The target was transcription factor Pcc1 from Oxymonadida.

Target sequence (residues written without a prefix): MEITCDISVDTKNNEDAVILQRALSVDPDLFPQQSSRLLTTNNNQLLIHFRAISAKNLRVNVSGFMDLLALSLQALALADKMQ

Starting antibody Fv (heavy chain H: and light chain L:, each numbered sequentially): VH: EVQLVQSGAEVKKPGASVKVSCKASGYTFSLFPMYWVRQAPGQGLEWIGEIFPYLDYTNFNEKFKSRATLTVDTSTSTAYLELSSLRSEDTAVYYCARSYRGDYWGQGTLVTVSS VL: DIQMTQSPSSLSASVGDRVTITCKASQNVENVLAWFQQKPGKAPKGLIYSATTLQSGVPSRFSGSGSGTDFTLTISSLQPEDFATYYCQQSLSLPITFGQGTKVEIK

The two are predicted to dock like this:
Amino acid sequence: MEITCDISVDTKNNEDAVILQRALSVDPDLFPQQSSRLLTTNNNQLLIHFRAISAKNLRVNVSGFMDLLALSLQALALADKMQ
Amino acid sequence: EVQLVQSGAEVKKPGASVKVSCKASGYTFSLFPMYWVRQAPGQGLEWIGEIFPYLDYTNFNEKFKSRATLTVDTSTSTAYLELSSLRSEDTAVYYCARSYRGDYWGQGTLVTVSS
Amino acid sequence: DIQMTQSPSSLSASVGDRVTITCKASQNVENVLAWFQQKPGKAPKGLIYSATTLQSGVPSRFSGSGSGTDFTLTISSLQPEDFATYYCQQSLSLPITFGQGTKVEIK
């Protein structure tokens, strides 16, 4: 049985969503049979679809993603301030 | 103030390699992707590839993938482009730029490949 | 690869003229479109990102419009310092691609 989670991240503009997608794709799925994630953009939204075979595998994948997201959002915030 | 300072001009023979450096200051180097672009004399701009410093994750223009290497040294906030098997058509000015919004560019490095 | 085609390839205009440069993408690039100015012997300088947003420090006479496949850079009142070549760039899809450039000459 497959367990899924969907995350939507709203950004100020489409360029931010695209750069987040590129940055957050840096850690490709090593075990696609156990868990995976798919990142897409729709204008100023980054959409992440997670699949996992268990709740534990889902939690691990989502947690790792959220750590990378937090780092990438720090970068966007710093870029805005430097303007 | 954000600055990207590149290494000096190079003259190379066909078949050699070149390594261009790009030293960043004024921002958190490891958080921002950097891309490389070249411009042959009298020509337009051609994207070579990009690197995300914190994981050495790279994307390349397929044209360069077999000959180009992008690396970083986060301790010195420096990015490197290495291009091997040089040919006369590789004569160009090579630029580094912060990929995010393309907002900061290095001054360029002229690489001349002469037979 | 997404091809970016600029029009015109070059133009001559007088100080004070309204100048319009167009950029057409071969596929939808949404609004992930930037404009750059390059003077001879210098690195490109970012003018506009996300199709319409001015980079910090860019004079308000520069503006961008469009989305999808058709984009325009406008200089409302051309100044002597605007003599340069202008490039559009898409970064929605890899590889990142540039237009061939538009050379603006001051009469």

Every structure and binding outcome here came from computation, not from experiment.

Trial 1. Carrying H:Y100W, the binder was predicted to bind more strongly than the starting design, which had no reliable placement on the target. From CDR-H3, H:W100 lay against E15, I19, L76 and A79 and hydrogen-bonded to D16. A broad ring with a polar NH plausibly suited this site, where hydrophobic helical surface meets acidic residues. The variant became the template, the best design so far and the base for further edits.

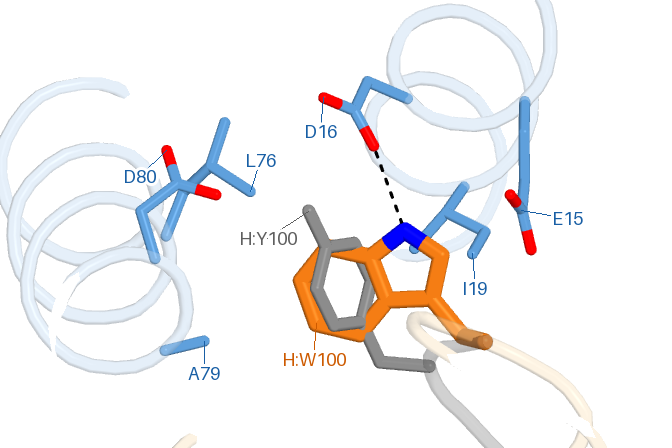
H:Y100W near E15, D16, I19, L76 and A79, with the old side chain in gray, the new one in orange and target residues in blue. Only one of the repeated predictions is pictured each time, with dashes for its possible hydrogen bonds; the text follows the consensus of the predictions, so the two can differ.

Trial 2. Entry note: the H:L31K variant was predicted to bind far less tightly than the template. In CDR-H1, H:L31 had rested on A75 and L78, whereas the lysine variant could not be placed with confidence. Those helical side chains offer nothing to compensate a charge, which probably made the patch a poor home for lysine. The leucine stayed.

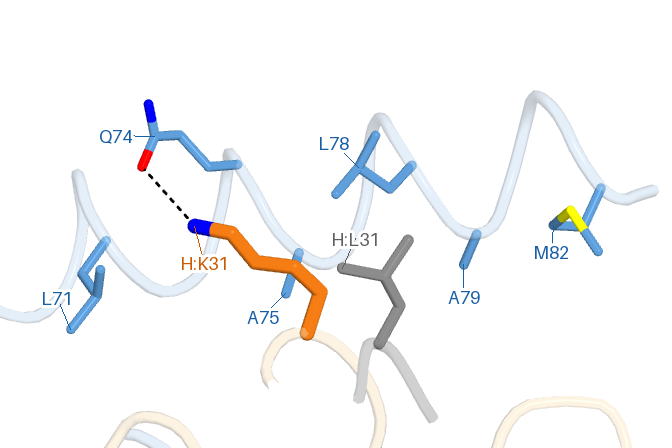
H:L31K beside A75, L78, A79 and M82.

Trial 3. With H:L55K, modelled binding came out about equal to the template's. The CDR-H2 leucine had sat against A23 and L71, while lysine only grazed A23, L24, S25 and L68. A flexible side chain may have been able to keep its charge in solvent here, and the lost packing seemed to cost little. The edit was not kept.

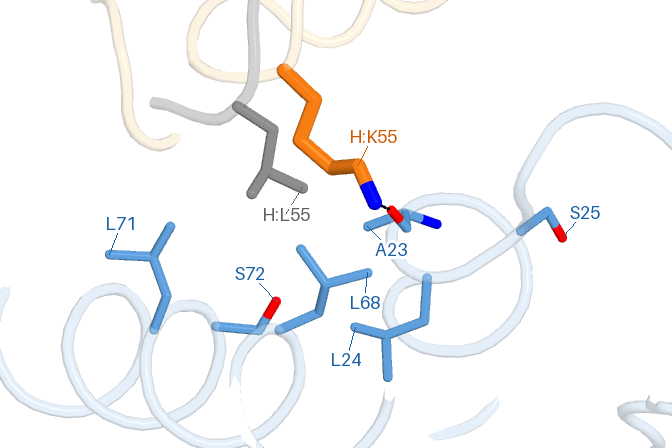
H:L55K near A23, L24, S25, L68 and L71.

Trial 4. Carrying H:Y54F and H:W100F, the binder was expected to be far weaker than the template. H:Y54 in CDR-H2 had covered S72 and A75, and H:W100 had combined broad packing with a hydrogen bond to D16. The variant had no dependable binding position. Phenylalanine cannot donate that hydrogen bond, which may have mattered, but the two edits could not be judged separately. Both were discarded.

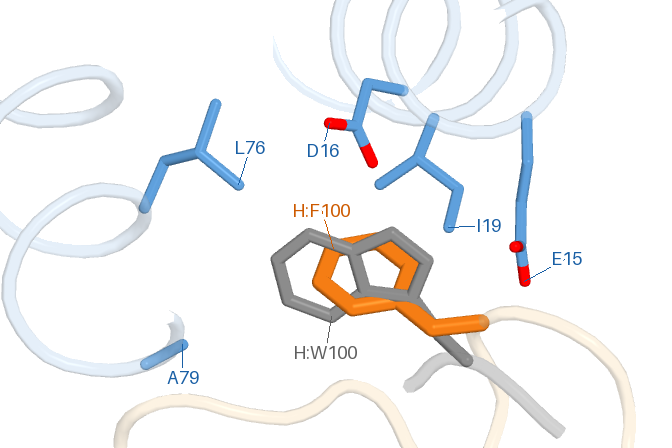
H:W100F near E15, D16, I19, L76 and A79, with the variant laid onto the earlier design's pose.

Trial 5. Entry note: the variant with H:R98S and H:G102S bound about as tightly as the template in the prediction. Neither CDR-H3 position held a consistent contact with the target, before or after. Elsewhere H:Y27 reached M82, and H:F32 met L78 and M82, without evident benefit. The template was unchanged.

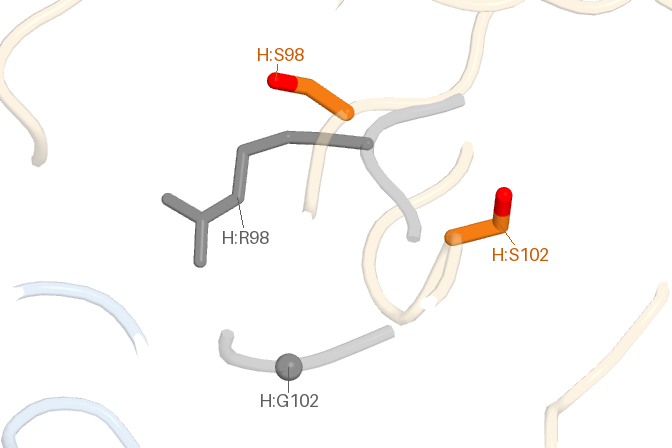
H:R98S and H:G102S, with the old binder laid onto the new pose and no target residue close enough to draw.

Trial 6. With H:Y57T, predicted binding came out far stronger than for the template. The CDR-H2 tyrosine had only brushed R22, A23, S25 and V26. Threonine settled against A23 and hydrogen-bonded to its backbone, suggesting that a short side chain put its hydroxyl where the long ring could not.

The gains extended across the interface: H:W100 now pressed against D16, the backbone of H:R101 hydrogen-bonded to E15, and L:E30 bonded to the backbone of N43. The whole Fv may have seated better. This variant, carrying H:W100 and H:T57, became the template.

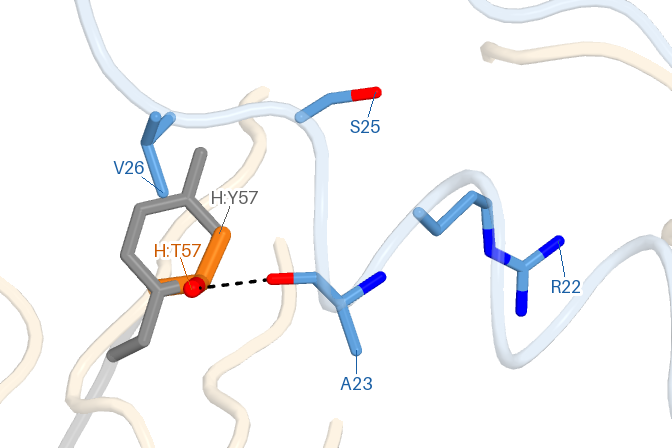
H:Y57T beside R22, A23, S25 and V26.

Trial 7. Carrying H:N59W, the binder was predicted to be weaker than the template. H:N59 in CDR-H2 had hydrogen-bonded to the backbone of R22. Tryptophan also made such a bond and added packing against R22 and S25, so the contacts did not explain the decline. The asparagine was retained.

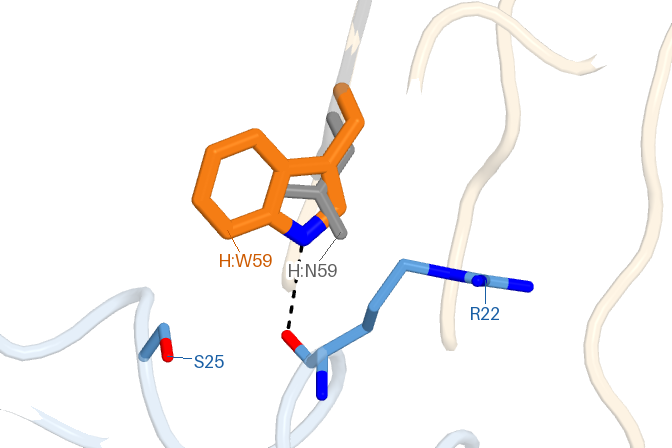
H:N59W beside R22 and S25.

Trial 8. Entry note: the L:S50R variant was computed to bind about as tightly as the template. The CDR-L2 serine had hardly reached E15. Arginine lay along N13 and E15 and formed a salt bridge with E15, while H:E50 lost its packing against R22. That loss, or the cost of stripping water from the charges, may have offset the new bridge. The edit was set aside.

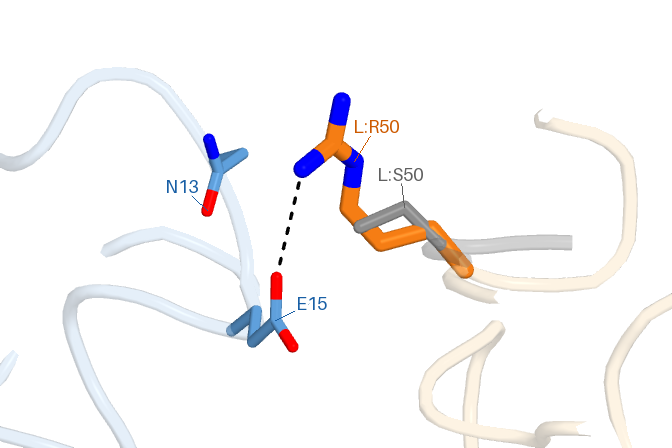
L:S50R beside N13 and E15.

Trial 9. With H:L31F and H:R101H, modelled binding came out far weaker than for the template. H:F31 touched A75 and L78, just as leucine had. In CDR-H3, H:R101 had made salt bridges with D16 and D80 and a backbone hydrogen bond to E15; histidine instead leaned on Q83 and hydrogen-bonded to it. Next door, H:W100 lost its contacts with E15 and D16.

Histidine is shorter than arginine and mostly neutral, so losing the hold on the acidic patch was the likelier cause, although the phenylalanine may have contributed. Neither edit went forward.

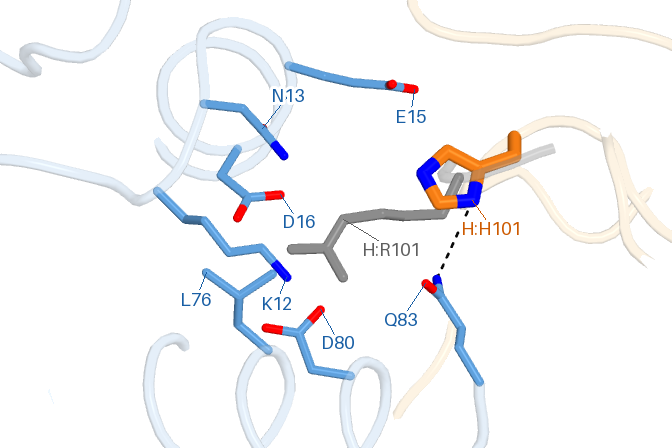
H:R101H among E15, D16, D80 and Q83.

Trial 10. Carrying H:Y54F and H:W100Y, the binder was predicted to be stronger than the template. H:F54 kept the contacts with S72 and A75 and added A23. H:Y100 gave up I19 but still lay against E15, D16, L76 and A79, with a hydrogen bond to D16. Around them, H:L31 gained A79, H:P33 gained I19 and H:L55 gained L24, while H:T57 lost its packing against A23 and L:V32 left N14.

The heavy chain appeared to fit the helices more closely, though neither edit could take the credit alone. H:Y54F had also been part of trial 4, but with a ring at H:100 that could not donate a hydrogen bond to D16, and without H:T57; either difference could have mattered. This variant became the template, with H:F54, H:T57 and the original tyrosine restored at H:100.

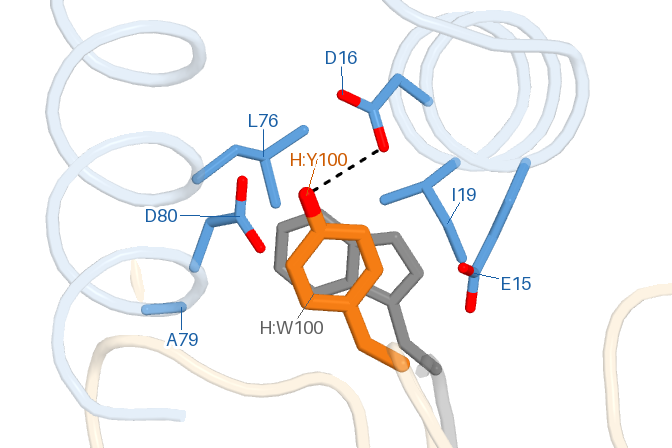
H:W100Y near E15, D16, I19, L76 and A79.

Trial 11. Entry note: the L:S91I variant was expected to bind about as tightly as the template. This CDR-L3 position hydrogen-bonded to R22 through its own backbone, which isoleucine did equally, so the side chain probably mattered little. A new backbone bond from H:Y100 to Q83 and contacts of L:V32 with N14 and E15 brought no clear advantage. The serine stayed.

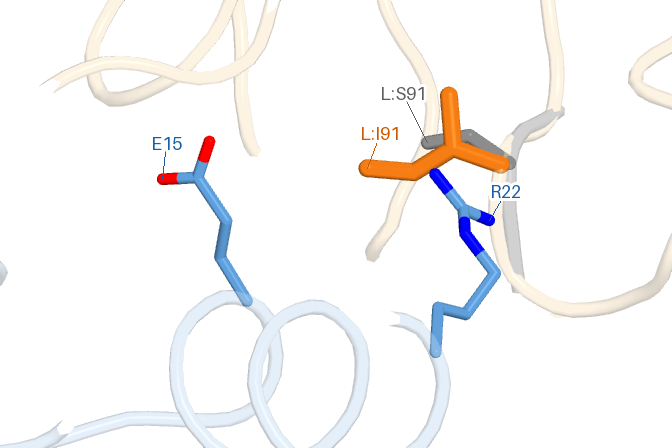
L:S91I near E15 and R22.

Trial 12. With L:L92G, computed binding came out about equal to the template's. The CDR-L3 leucine had only skimmed V18 and T41, and glycine was similarly marginal near V18 and Q21, so there was probably little packing to lose. L:E30 gained contacts with N14 and T41, and the backbone of L:N31 bonded to N14. In exchange, packing was lost between H:P33 and I19, H:E50 and R22, and L:E30 and N43. The edit was not adopted.

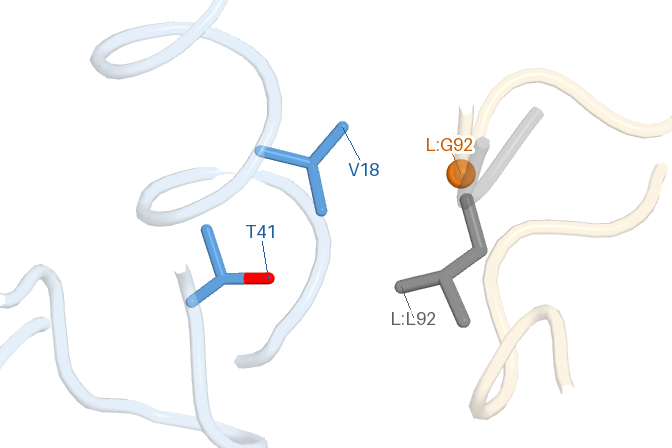
L:L92G near V18 and T41.

Trial 13. Carrying H:L55F, the binder was modelled as weaker than the template. Leucine had nestled against A23 and L24, whereas phenylalanine contacted L24, L68 and S72. Its neighbor H:F54 lost A23 and S72 and moved to L71, and H:P33 lost I19, although H:T57 regained its packing against A23. The rigid ring seemed to compete with H:F54 for space. The leucine was kept.

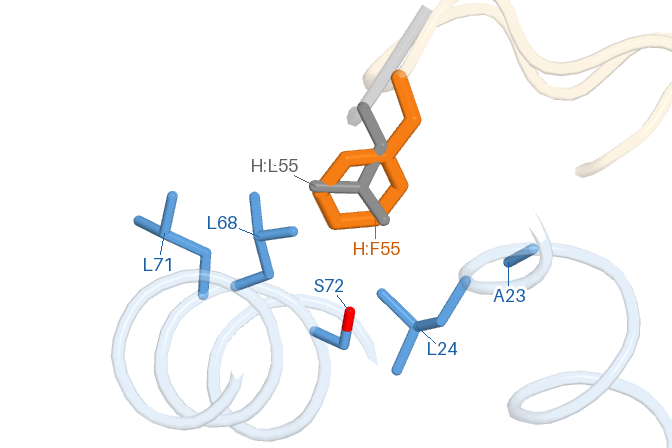
H:L55F among A23, L24, L68, L71 and S72.

Trial 14. Entry note: the variant with L:L92M and L:I96E was predicted to bind about as tightly as the template. Both CDR-L3 positions went from glancing to closer contact: methionine met V18, and glutamate lay against R22 and formed a salt bridge with it. H:Y100 gained I19 and L:V32 gained N14, but H:E50 lost its packing against R22. The new glutamate may simply have shared an arginine that already had an acidic partner. The template stood.

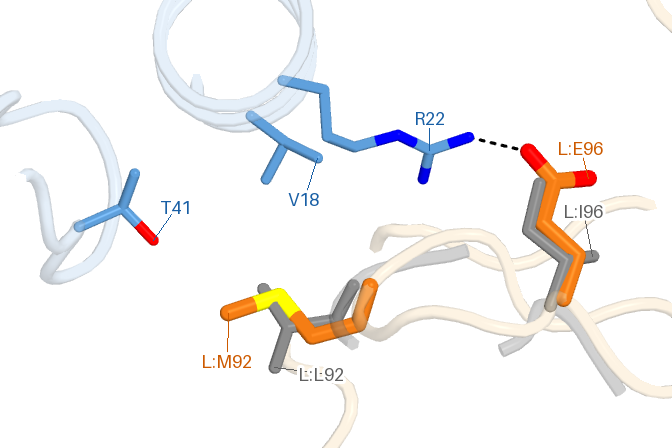
L:L92M and L:I96E near V18, R22 and T41.

Trial 15. With L:N31H, predicted binding came out level with the template's. In CDR-L1, asparagine and histidine both rested on N14. The variant added a hydrogen bond from its backbone to N14 and brought L:V32 against the same residue. This polar edge of the site seemed to accept either side chain, and the edit was not carried forward.

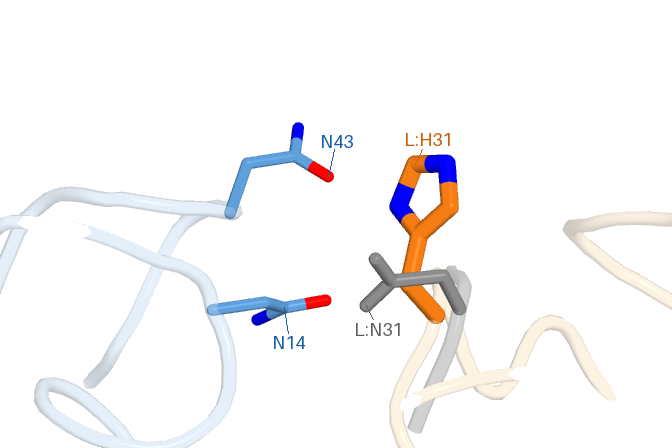
L:N31H near N14 and N43.

Trial 16. Carrying H:L55Y, the binder was expected to be far weaker than the template. Tyrosine kept the leucine's contacts with A23 and L24, added L68 and hydrogen-bonded to S72. However, H:F54 picked up L71, H:L31 lost L78 and A79, and H:P33 lost I19, while L:V32 gained N14. As with phenylalanine here, a bulky ring appeared to improve its own contacts while prying CDR-H1 away from the helices. The edit was dropped.

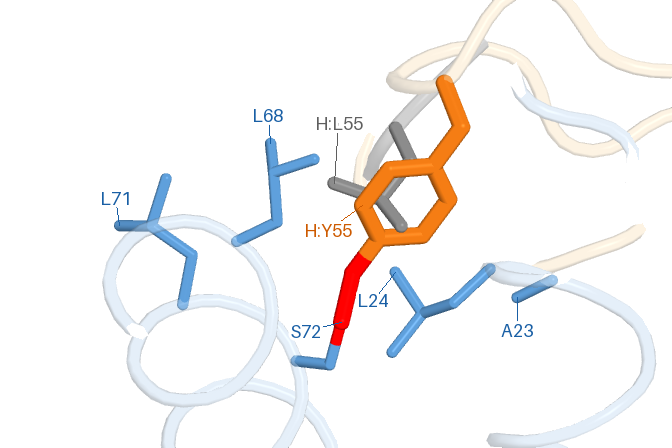
H:L55Y among A23, L24, L68, L71 and S72.

Trial 17. Entry note: the variant with H:F54E and H:Y100P was computed to bind far less tightly than the template. Glutamate touched L71 in place of A23, S72 and A75. Proline touched only I19, giving up the tyrosine's packing and its hydrogen bond to D16. H:L31 lost A79, and H:P33 and H:F52 lost I19, with a new hydrogen bond from L:S50 to E15 as the only gain. A charge on a largely nonpolar patch and a proline in CDR-H3 could each have done harm. Neither was kept.

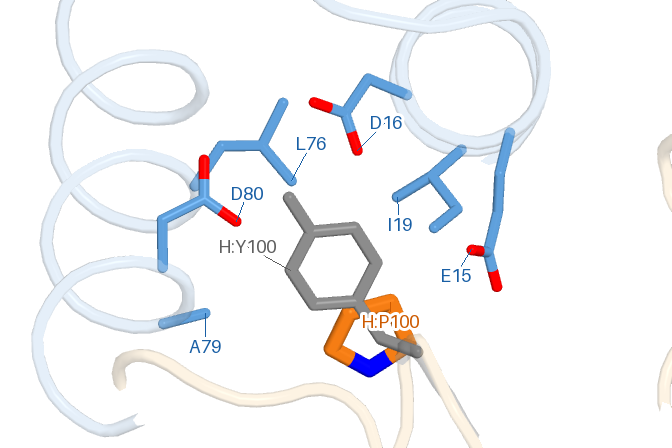
H:Y100P near E15, D16, I19, L76 and A79.

The best design overall was that of trial 10. It differed from the start only by H:Y54F and H:Y57T, yet had a confidently modelled interface and far stronger predicted binding.

Final sequence: VH: EVQLVQSGAEVKKPGASVKVSCKASGYTFSLFPMYWVRQAPGQGLEWIGEIFPFLDTTNFNEKFKSRATLTVDTSTSTAYLELSSLRSEDTAVYYCARSYRGDYWGQGTLVTVSS VL: DIQMTQSPSSLSASVGDRVTITCKASQNVENVLAWFQQKPGKAPKGLIYSATTLQSGVPSRFSGSGSGTDFTLTISSLQPEDFATYYCQQSLSLPITFGQGTKVEIK

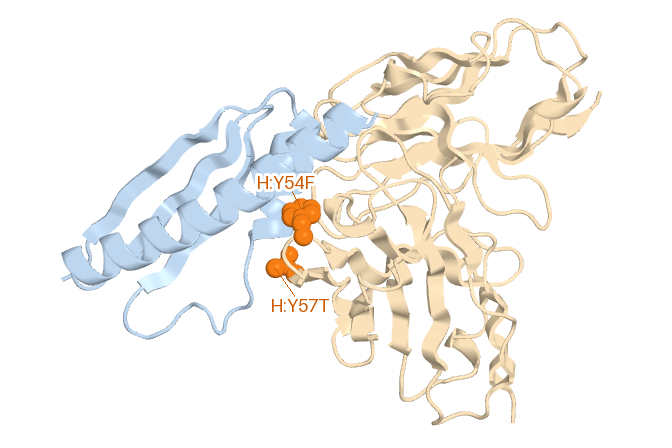
The whole final complex, with the target in pale blue, the binder in pale orange and the side chains that differ from the start as orange spheres.

The predictions favored a binder whose heavy chain covered the target's helical surface with closely fitting nonpolar side chains. H:L31 lay on A75, L78, A79 and M82, flanked by H:T28 and H:F32. H:P33 and H:F52 covered I19, H:F54 bridged A23, S72 and A75, and H:L55 met A23 and L24. Small polar residues were preferred beside this patch, with H:T57 and H:N59 bonding to the backbone of A23 and R22; threonine at H:57 gave the largest predicted gain from a single edit.

The target's charged residues were met by an aromatic hydrogen-bond donor at H:100, tyrosine or tryptophan, facing D16; by H:R101, bridging E15, D16 and D80 despite the nearby K12; and by H:E50, paired with R22. Tyrosine alone had not secured a pose in the starting design, so its value probably depended on the fit of CDR-H2. The light chain touched N14, R22 and N43, but none of its edits clearly changed predicted binding, even those that added salt bridges.

The predictions argued against lysine at H:31, aromatic rings at H:55, and large rings at H:57 and H:59. Less certainly, since these came in paired edits, they disfavored an acid at H:54, removing the donor ring at H:100 and replacing H:R101. Above all, they favored side chains that let their neighbors stay seated on the helices over larger ones that only added contacts of their own.